Design review of an antibody Fv against ribosomal protein uS8

The target is small ribosomal subunit protein uS8 from an Omnitrophica bacterium: MDIIADAFAIIRNAYRAKKEETTIPYSKVLLNIVELLKKEGYIENYKEFEISSLKKKIKTIKVYLKYNNKIPALSGIRRVSKQSQRVYLGYKEIKPILNGYGIGIFSTTQGILTDKEAKEKKVGGELIGIVF

The starting Fv is: VH: EVQLVESGGGLVQPGGSLRLSCAASGFTFGSYFTHWVRQAPGKGLEWVASIYNVDGDTSYADSVKGRFTISADTSKNTAYLQMNSLRAEDTAVYYCARDPLFLGGVFLLGFPYWGQGTLVTVSS VL: DIQMTQSPSSLSASVGDRVTITCRASQSIKIFLAWYQQKPGKAPKLLIYSTSNLQSGVPSRFSGSRSGTDFTLTISSLQPEDFATYYCQQGFLFITTFGQGTKVEIK

Predicted structure:
Amino acid sequence: MDIIADAFAIIRNAYRAKKEETTIPYSKVLLNIVELLKKEGYIENYKEFEISSLKKKIKTIKVYLKYNNKIPALSGIRRVSKQSQRVYLGYKEIKPILNGYGIGIFSTTQGILTDKEAKEKKVGGELIGIVF
Amino acid sequence: EVQLVESGGGLVQPGGSLRLSCAASGFTFGSYFTHWVRQAPGKGLEWVASIYNVDGDTSYADSVKGRFTISADTSKNTAYLQMNSLRAEDTAVYYCARDPLFLGGVFLLGFPYWGQGTLVTVSS
Amino acid sequence: DIQMTQSPSSLSASVGDRVTITCRASQSIKIFLAWYQQKPGKAPKLLIYSTSNLQSGVPSRFSGSRSGTDFTLTISSLQPEDFATYYCQQGFLFITTFGQGTKVEIK
């Protein structure tokens, strides 16, 4: 089970269906990823939801999709590293994604960073995926 | 050297089915799309379907939705195109192509690897 | 759906000529366009990816550019091996589309 790949598919399919919002499962990694997506302009916003079920709270993340003149702000979002085949890069190996028209999402010792942030901070990490 | 080899083409009657295969050798990229692109005799290129190897996400041209299914077996480095309810207008050379999404930090928006094609003829 | 209008449909040119082929997208596709060359009986060959990047092994006489939704393939000095059909391809928004092609013939 790959909760990151599943969330990417949910967001991609929501854009494909021209939805205004969608919901993904909560995790700390996914929260950091959607914050990064918002900061980079690929989604409009997000918020955490808690629902009570059987005396416990279940967290989800609502993601508000972004369109510019009816064109999705996100053209694609793809998982790169997966459990069966991890992709790691040192900071010197990090190159601009799609000549700078996209971003890489890196998991590093300093958190979830863009390719540019990881390069600036001189940290390498696992290439989770790309957005464009 | 990367090679893509299509197979499974041939003559089939309207309403019939055919399964094409695209076997790759020398291809070691971890994340990539496999595409099927067809070309009817004397006509231009028409994209048919794509599959992403990492998550199995698929896309189809409107002209084949509901009739064609793209799939892949990554352990065999092979992709497939199942073609059902074939029509005369599906007659074409079918190419497979691959787009390595990530290659040494460079992303390509284009198909650098192509097979030589397999002919599908749909006629009575 | 994004439509790609490729022009001209055909052209005649002499060796040494500067040749320009245009693709117009029906809406913004950013830089997500590629150019291909195809000779009779052969698979297409990638020339240009991401609007302007030359594929490995492609001669430097080929170049690509963009102005808004208009994309141009230029051959600065046509060579005998360049007589072929050329296609643009967009890959924006989950679907890929080829232009209808431009046949470059010997004058």

The site on uS8 includes a basic patch, formed by helix residues R12 and R16 and strand residues R78 and R79, and a nonpolar surface around I97, L98, I130 and F132. Binder residues are labelled VH or VL, and target residues carry no label. Numbering is sequential along each chain. All structures and binding outcomes here are computer predictions, not measurements.

The first variant substitutes I to V at position 31 of VL, a CDR-L1 residue resting against Y101. Carrying valine, the binder is predicted to attach about as firmly as before. The shorter side chain still reaches Y101, so the missing methyl group seems dispensable. The starting design remains the running best.

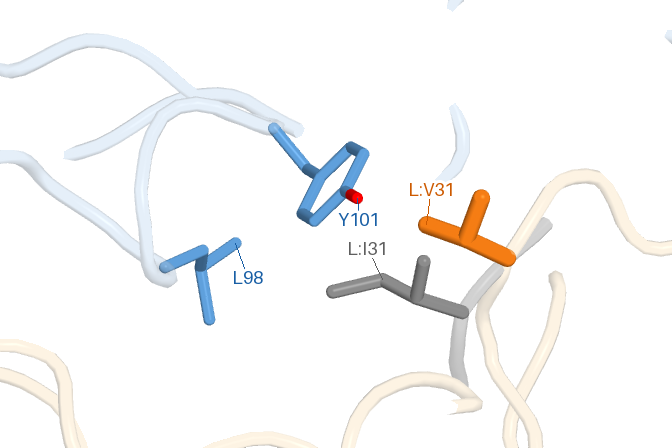
VL I to V at position 31 beside L98 and Y101, with the old side chain gray, the new one orange and target residues blue. These views use one predicted model apiece and draw its polar contacts as dashes; only those that persist from model to model count as bonds in the text.

In CDR-H2, VH Y52 lies against R78 and hydrogen bonds to the backbone of R79. The predicted effect of Y to W at position 52 is to weaken binding. Tryptophan keeps both interactions, but VH L101 leaves R78 and I130 for V80, and VH F102 loses L89. The larger ring may be accommodated at the expense of CDR-H3 packing.

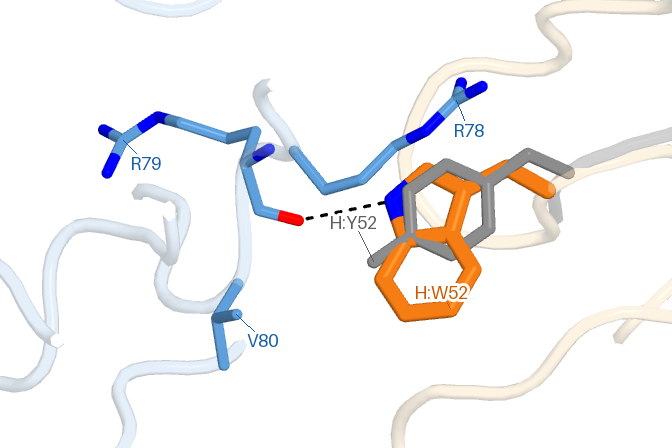
VH Y to W at position 52, with R78, R79 and V80.

Another variant replaces the same tyrosine beside R78 and R79, with Y to K at position 52 of VH. Its predicted affinity comes out far behind the running best. No reliable bound arrangement emerges, so its contacts cannot be read. A plausible cause is the exchange of an aromatic ring for a positive charge next to arginines.

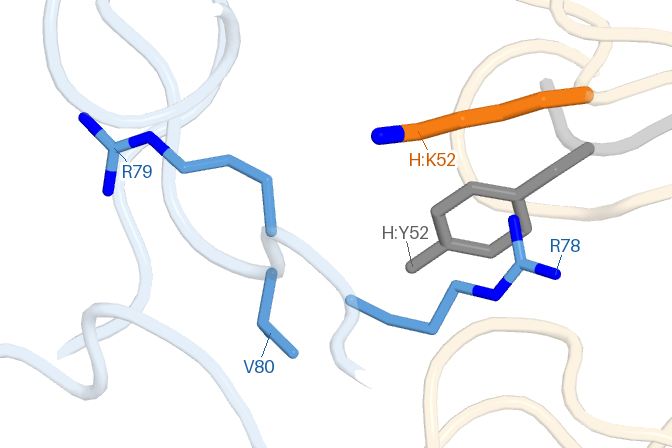
VH Y to K at position 52, laid onto the earlier design's pose, with R78, R79 and V80.

The substitution L to M at position 109 of VH alters a CDR-H3 contact with L98. Bearing it, the binder is expected to bind with roughly unchanged strength. Methionine only grazes L98 and F132, which suggests that close packing here contributes little. Leucine stays.

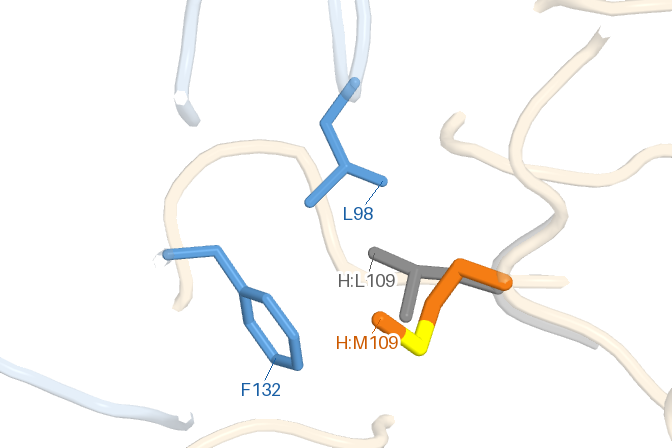
VH L to M at position 109, with L98 and F132.

VH D55, in CDR-H2, forms a salt bridge with R12. Carrying D to W at position 55, the binder is predicted to attach far less firmly. Tryptophan reaches D2, A5, R79 and K82 and hydrogen bonds to the R79 backbone. However, the R12 bridge is gone, VH V54 leaves R79, and VH D57 loses its R12 packing and R16 bridge. The added surface apparently cannot replace the charge pairing.

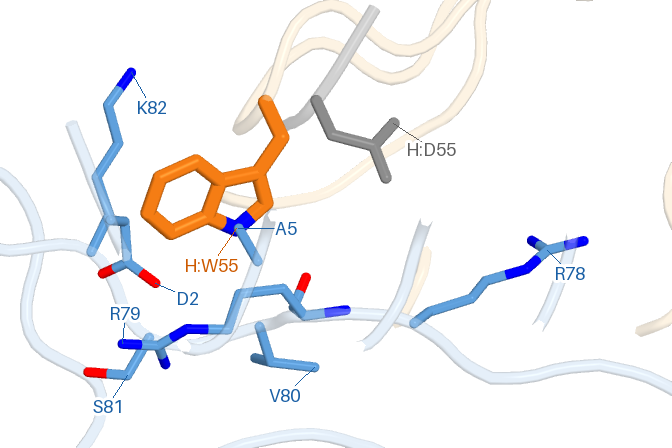
VH D to W at position 55, with D2, A5 and R78 through K82.

In CDR-H3, VH L101 sits against R78 and I130. What L to G at position 101 does to modelled binding is weaken it. Glycine makes no lasting contact with the target, although VH D55 gains a bridge to R78. Lost packing is the likely cost, perhaps along with a more flexible loop.

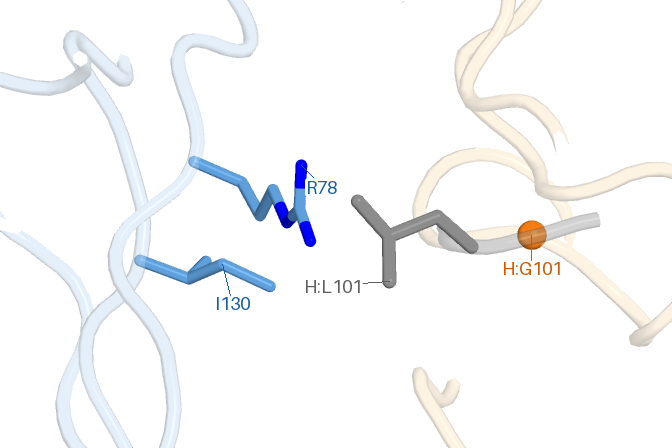
VH L to G at position 101, with R78 and I130.

The next substitution is F to L at position 32 of VL, where the CDR-L1 ring touches L98 and F132. This variant's predicted affinity comes out ahead, and it becomes the running best. Leucine keeps only F132, but VL K30 gains hydrogen bonds to S75 and the A73 backbone, and VL Q27 takes over I71 from VL F92. The smaller side chain may let CDR-L1 settle closer, outweighing the loss of VH D57's R12 packing and R16 bridge.

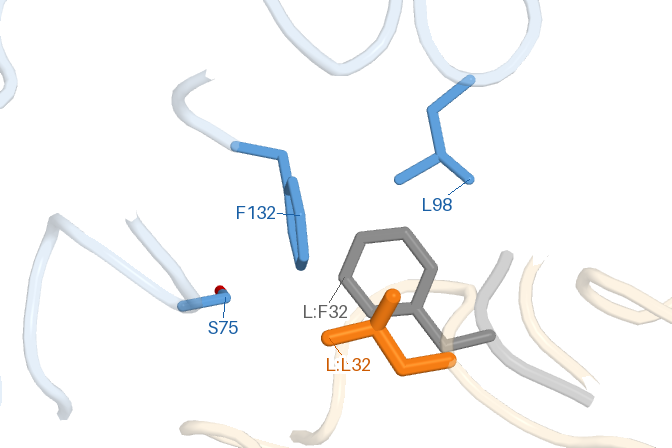
VL F to L at position 32, with S75, L98 and F132.

VL F92, in CDR-L3, now rests on P72 and S75. Bearing F to P at position 92, the binder is expected to bind less strongly. Proline merely brushes F132, and VL K30 loses its hold on A73 and S75, though VH D57 regains R16. Removing the aromatic ring and constraining the backbone probably unsettles both VL loops.

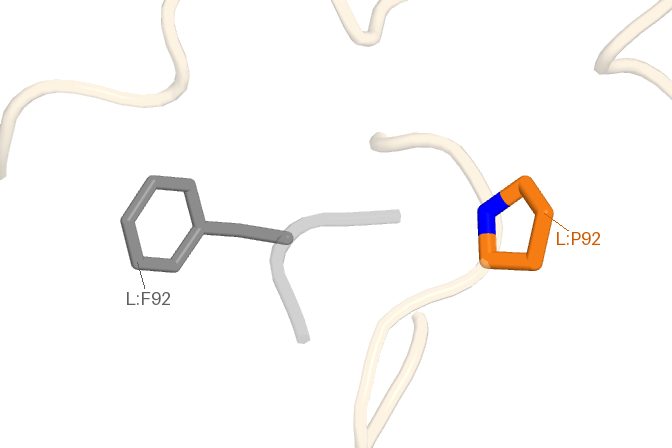
VL F to P at position 92, with the old binder laid onto the new pose.

Back in CDR-H2, VH V54 touches R79 and K82. With V to W at position 54, the binder is predicted to attach much less firmly. Tryptophan keeps K82 but trades R79 for D2 and A5. VH D57 exchanges its R78 bridge for one with R16, VH D99 picks up R78, and VL N53 loses its hydrogen bond to N99. Changes this widespread suggest that the bulky ring shifts the whole Fv.

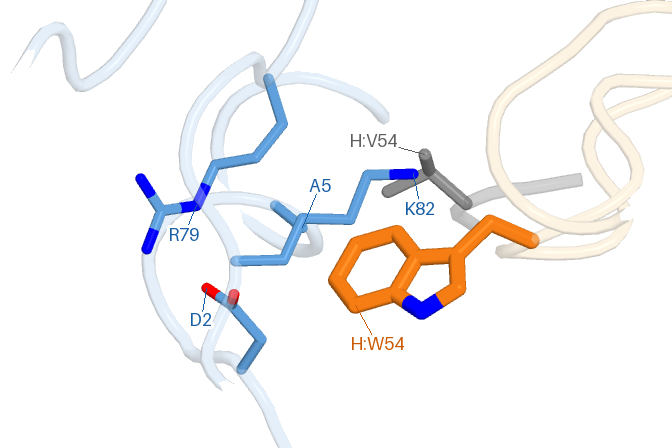
VH V to W at position 54, with the old binder laid onto the new pose, near D2, A5, R79 and K82.

The substitution F to E at position 33 of VH replaces a CDR-H1 ring lying against R78. Its computed effect is to strengthen binding, and it joins VL L32 in the running best. Glutamate forms a salt bridge with R78, VH D57 recovers its R12 packing and R16 bridge, and VL L32 reaches L98. From this position, an opposite charge seems to suit the arginine better than an aromatic face does.

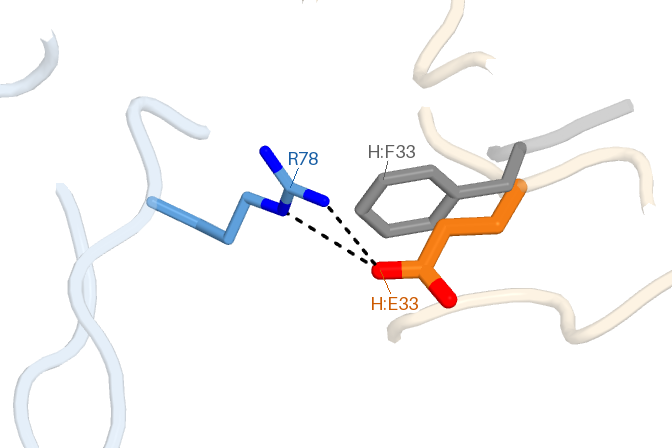
VH F to E at position 33, with R78.

VL I95, in CDR-L3, makes only glancing contact with R16. For I to L at position 95, predicted affinity comes out about even with the running best. Leucine sits more fully against R16 while VL L32 loses L98, and these small changes may offset each other. The substitution is not kept.

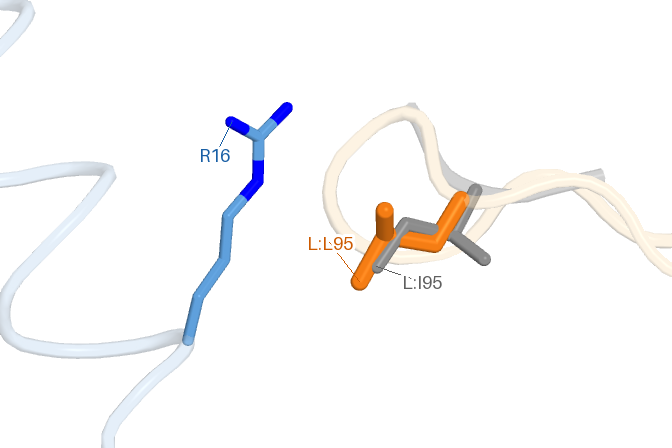
VL I to L at position 95, with R16.

Its neighbour VL F94 nestles among R12, G76, I77, R78 and F132. Bearing F to D at position 94, the binder is modelled to bind less strongly. This is despite salt bridges from aspartate to R12, R16 and R78, and new packing of VH Y52 on R79 and VL L93 on P72. The ring probably fills space that aspartate cannot, and these arginines already have acidic partners in VH.

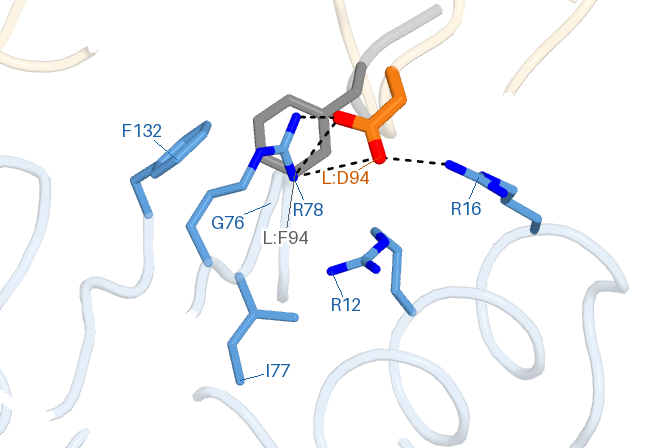
VL F to D at position 94, with R12, R16, G76, I77, R78 and F132.

In CDR-H3, VH F102 leans on L127. Carrying F to L at position 102, the binder is expected to attach with much the same firmness. Leucine only skims V80 and L127, so the ring's contact appears to be a minor one. The running best keeps phenylalanine.

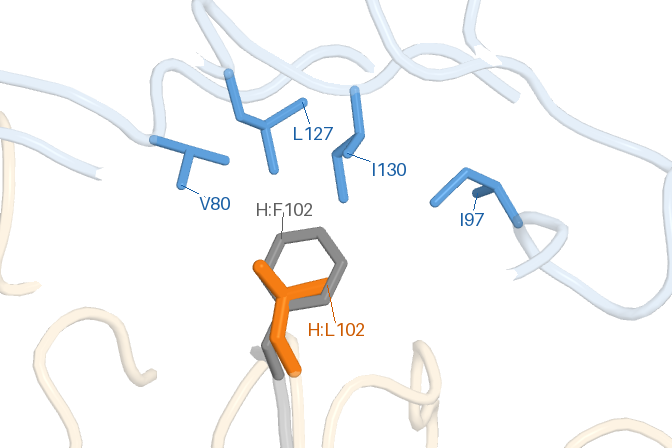
VH F to L at position 102, with V80, I97, L127 and I130.

VL L93, in CDR-L3, fits against Y15, R16, L74 and S75, and its backbone hydrogen bonds to R16 and the S75 backbone. What L to T at position 93 does to predicted binding is weaken it greatly. Threonine holds no stable contact. VL K30 loses A73, VL F92 loses P72 and VL F94 loses I77, while new contacts form with Y101, N99 and R16. Leucine likely anchors the loop in a way that a short, polar, beta-branched residue cannot.

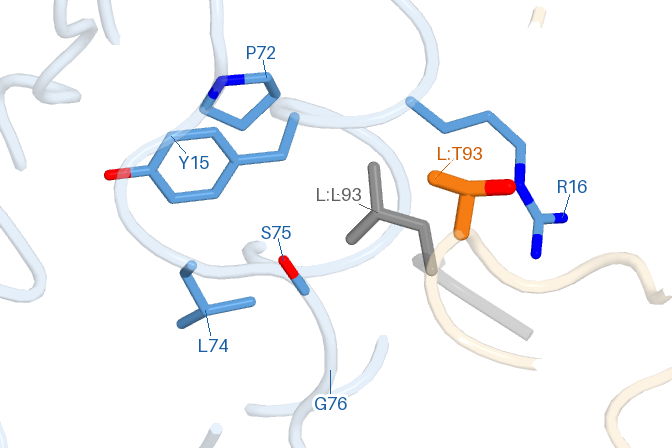
VL L to T at position 93, with Y15, R16, P72, L74, S75 and G76.

In CDR-L1, VL K30 lies against S75 and hydrogen bonds to it and to the A73 backbone. With K to R at position 30, computed affinity comes out roughly level. Arginine lightly touches Y42, A73, S75, Y101 and F132, while VL I95 gains R16 and VL L32 loses L98. The lysine's hydrogen bonds thus seem replaceable, though the running best stays as it is.

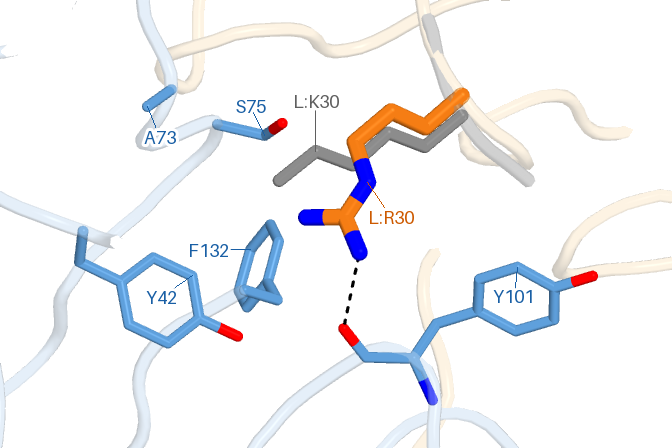
VL K to R at position 30, with Y42, A73, S75, Y101 and F132.

The substitution Y to R at position 52 of VH replaces the ring that meets R78 and bonds to the R79 backbone. Bearing it, the binder is predicted to bind far less strongly. Arginine rests on R79, close to the like charge of K82. VH V54 loses R79, VH D55 its R12 bridge and VH D57 its R12 packing, and new links from VH S31 to Q85 and VH D99 to R78 do not compensate. As with lysine, repulsion and loss of the ring are the likely causes.

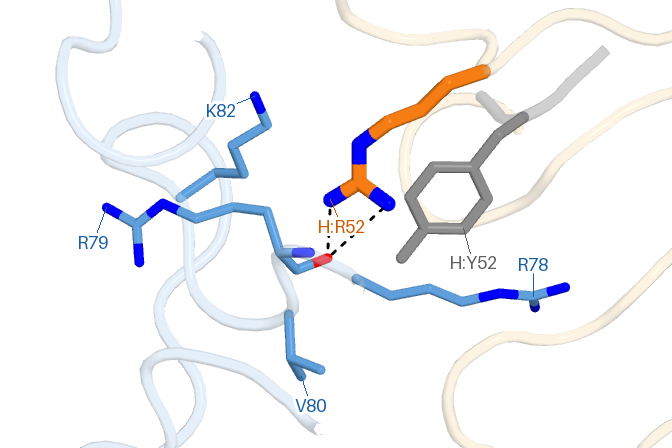
VH Y to R at position 52, with R78, R79, V80 and K82.

The best design overall carries F to L at position 32 of VL and F to E at position 33 of VH. Its interface is modelled with confidence, and its predicted binding is far stronger than that of the starting Fv.

Its sequence is: VH: EVQLVESGGGLVQPGGSLRLSCAASGFTFGSYETHWVRQAPGKGLEWVASIYNVDGDTSYADSVKGRFTISADTSKNTAYLQMNSLRAEDTAVYYCARDPLFLGGVFLLGFPYWGQGTLVTVSS VL: DIQMTQSPSSLSASVGDRVTITCRASQSIKILLAWYQQKPGKAPKLLIYSTSNLQSGVPSRFSGSRSGTDFTLTISSLQPEDFATYYCQQGFLFITTFGQGTKVEIK

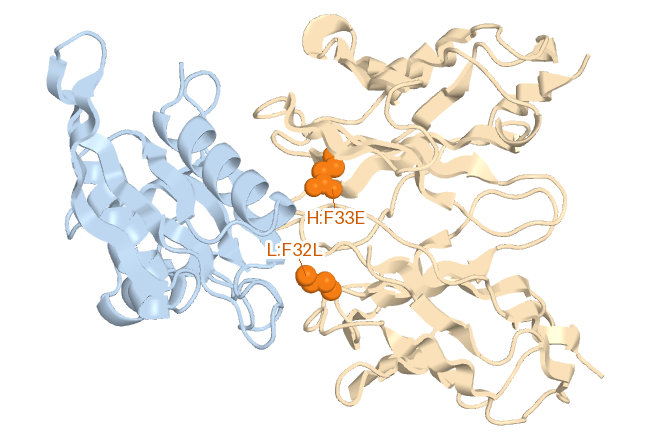
The final complex, with the target pale blue, the binder pale orange and the substituted side chains VH E33 and VL L32 as orange spheres.

Against this target, the predictions favor acidic side chains at VH 33, 55 and 57, facing the patch of R12, R16 and R78, although position 57 is supported by its contacts alone. Alongside them they favor tyrosine at VH 52, a compact valine at VH 54 and leucine at VH 101. In CDR-L3 they favor large nonpolar side chains, with VL F92, VL L93 and VL F94 covering the stretch from P72 to R78 and the adjoining helix. At VL 32, by L98 and F132, leucine is preferred to phenylalanine. VH F107 lies across the nonpolar surface, but no variant tests it.

Conservative substitutions at VL 30, 31 and 95 and at VH 102 and 109 make little predicted difference. The predictions argue against positive charge at VH 52, tryptophan at VH 52, 54 or 55, and stripping the nonpolar bulk from VH 101 or VL 92 through 94. Even on so basic a site, an added acid is favored only in the right place: it helps at VH 33, where the ring touches just R78, and hurts at VL 94, where the ring is closely surrounded by the target.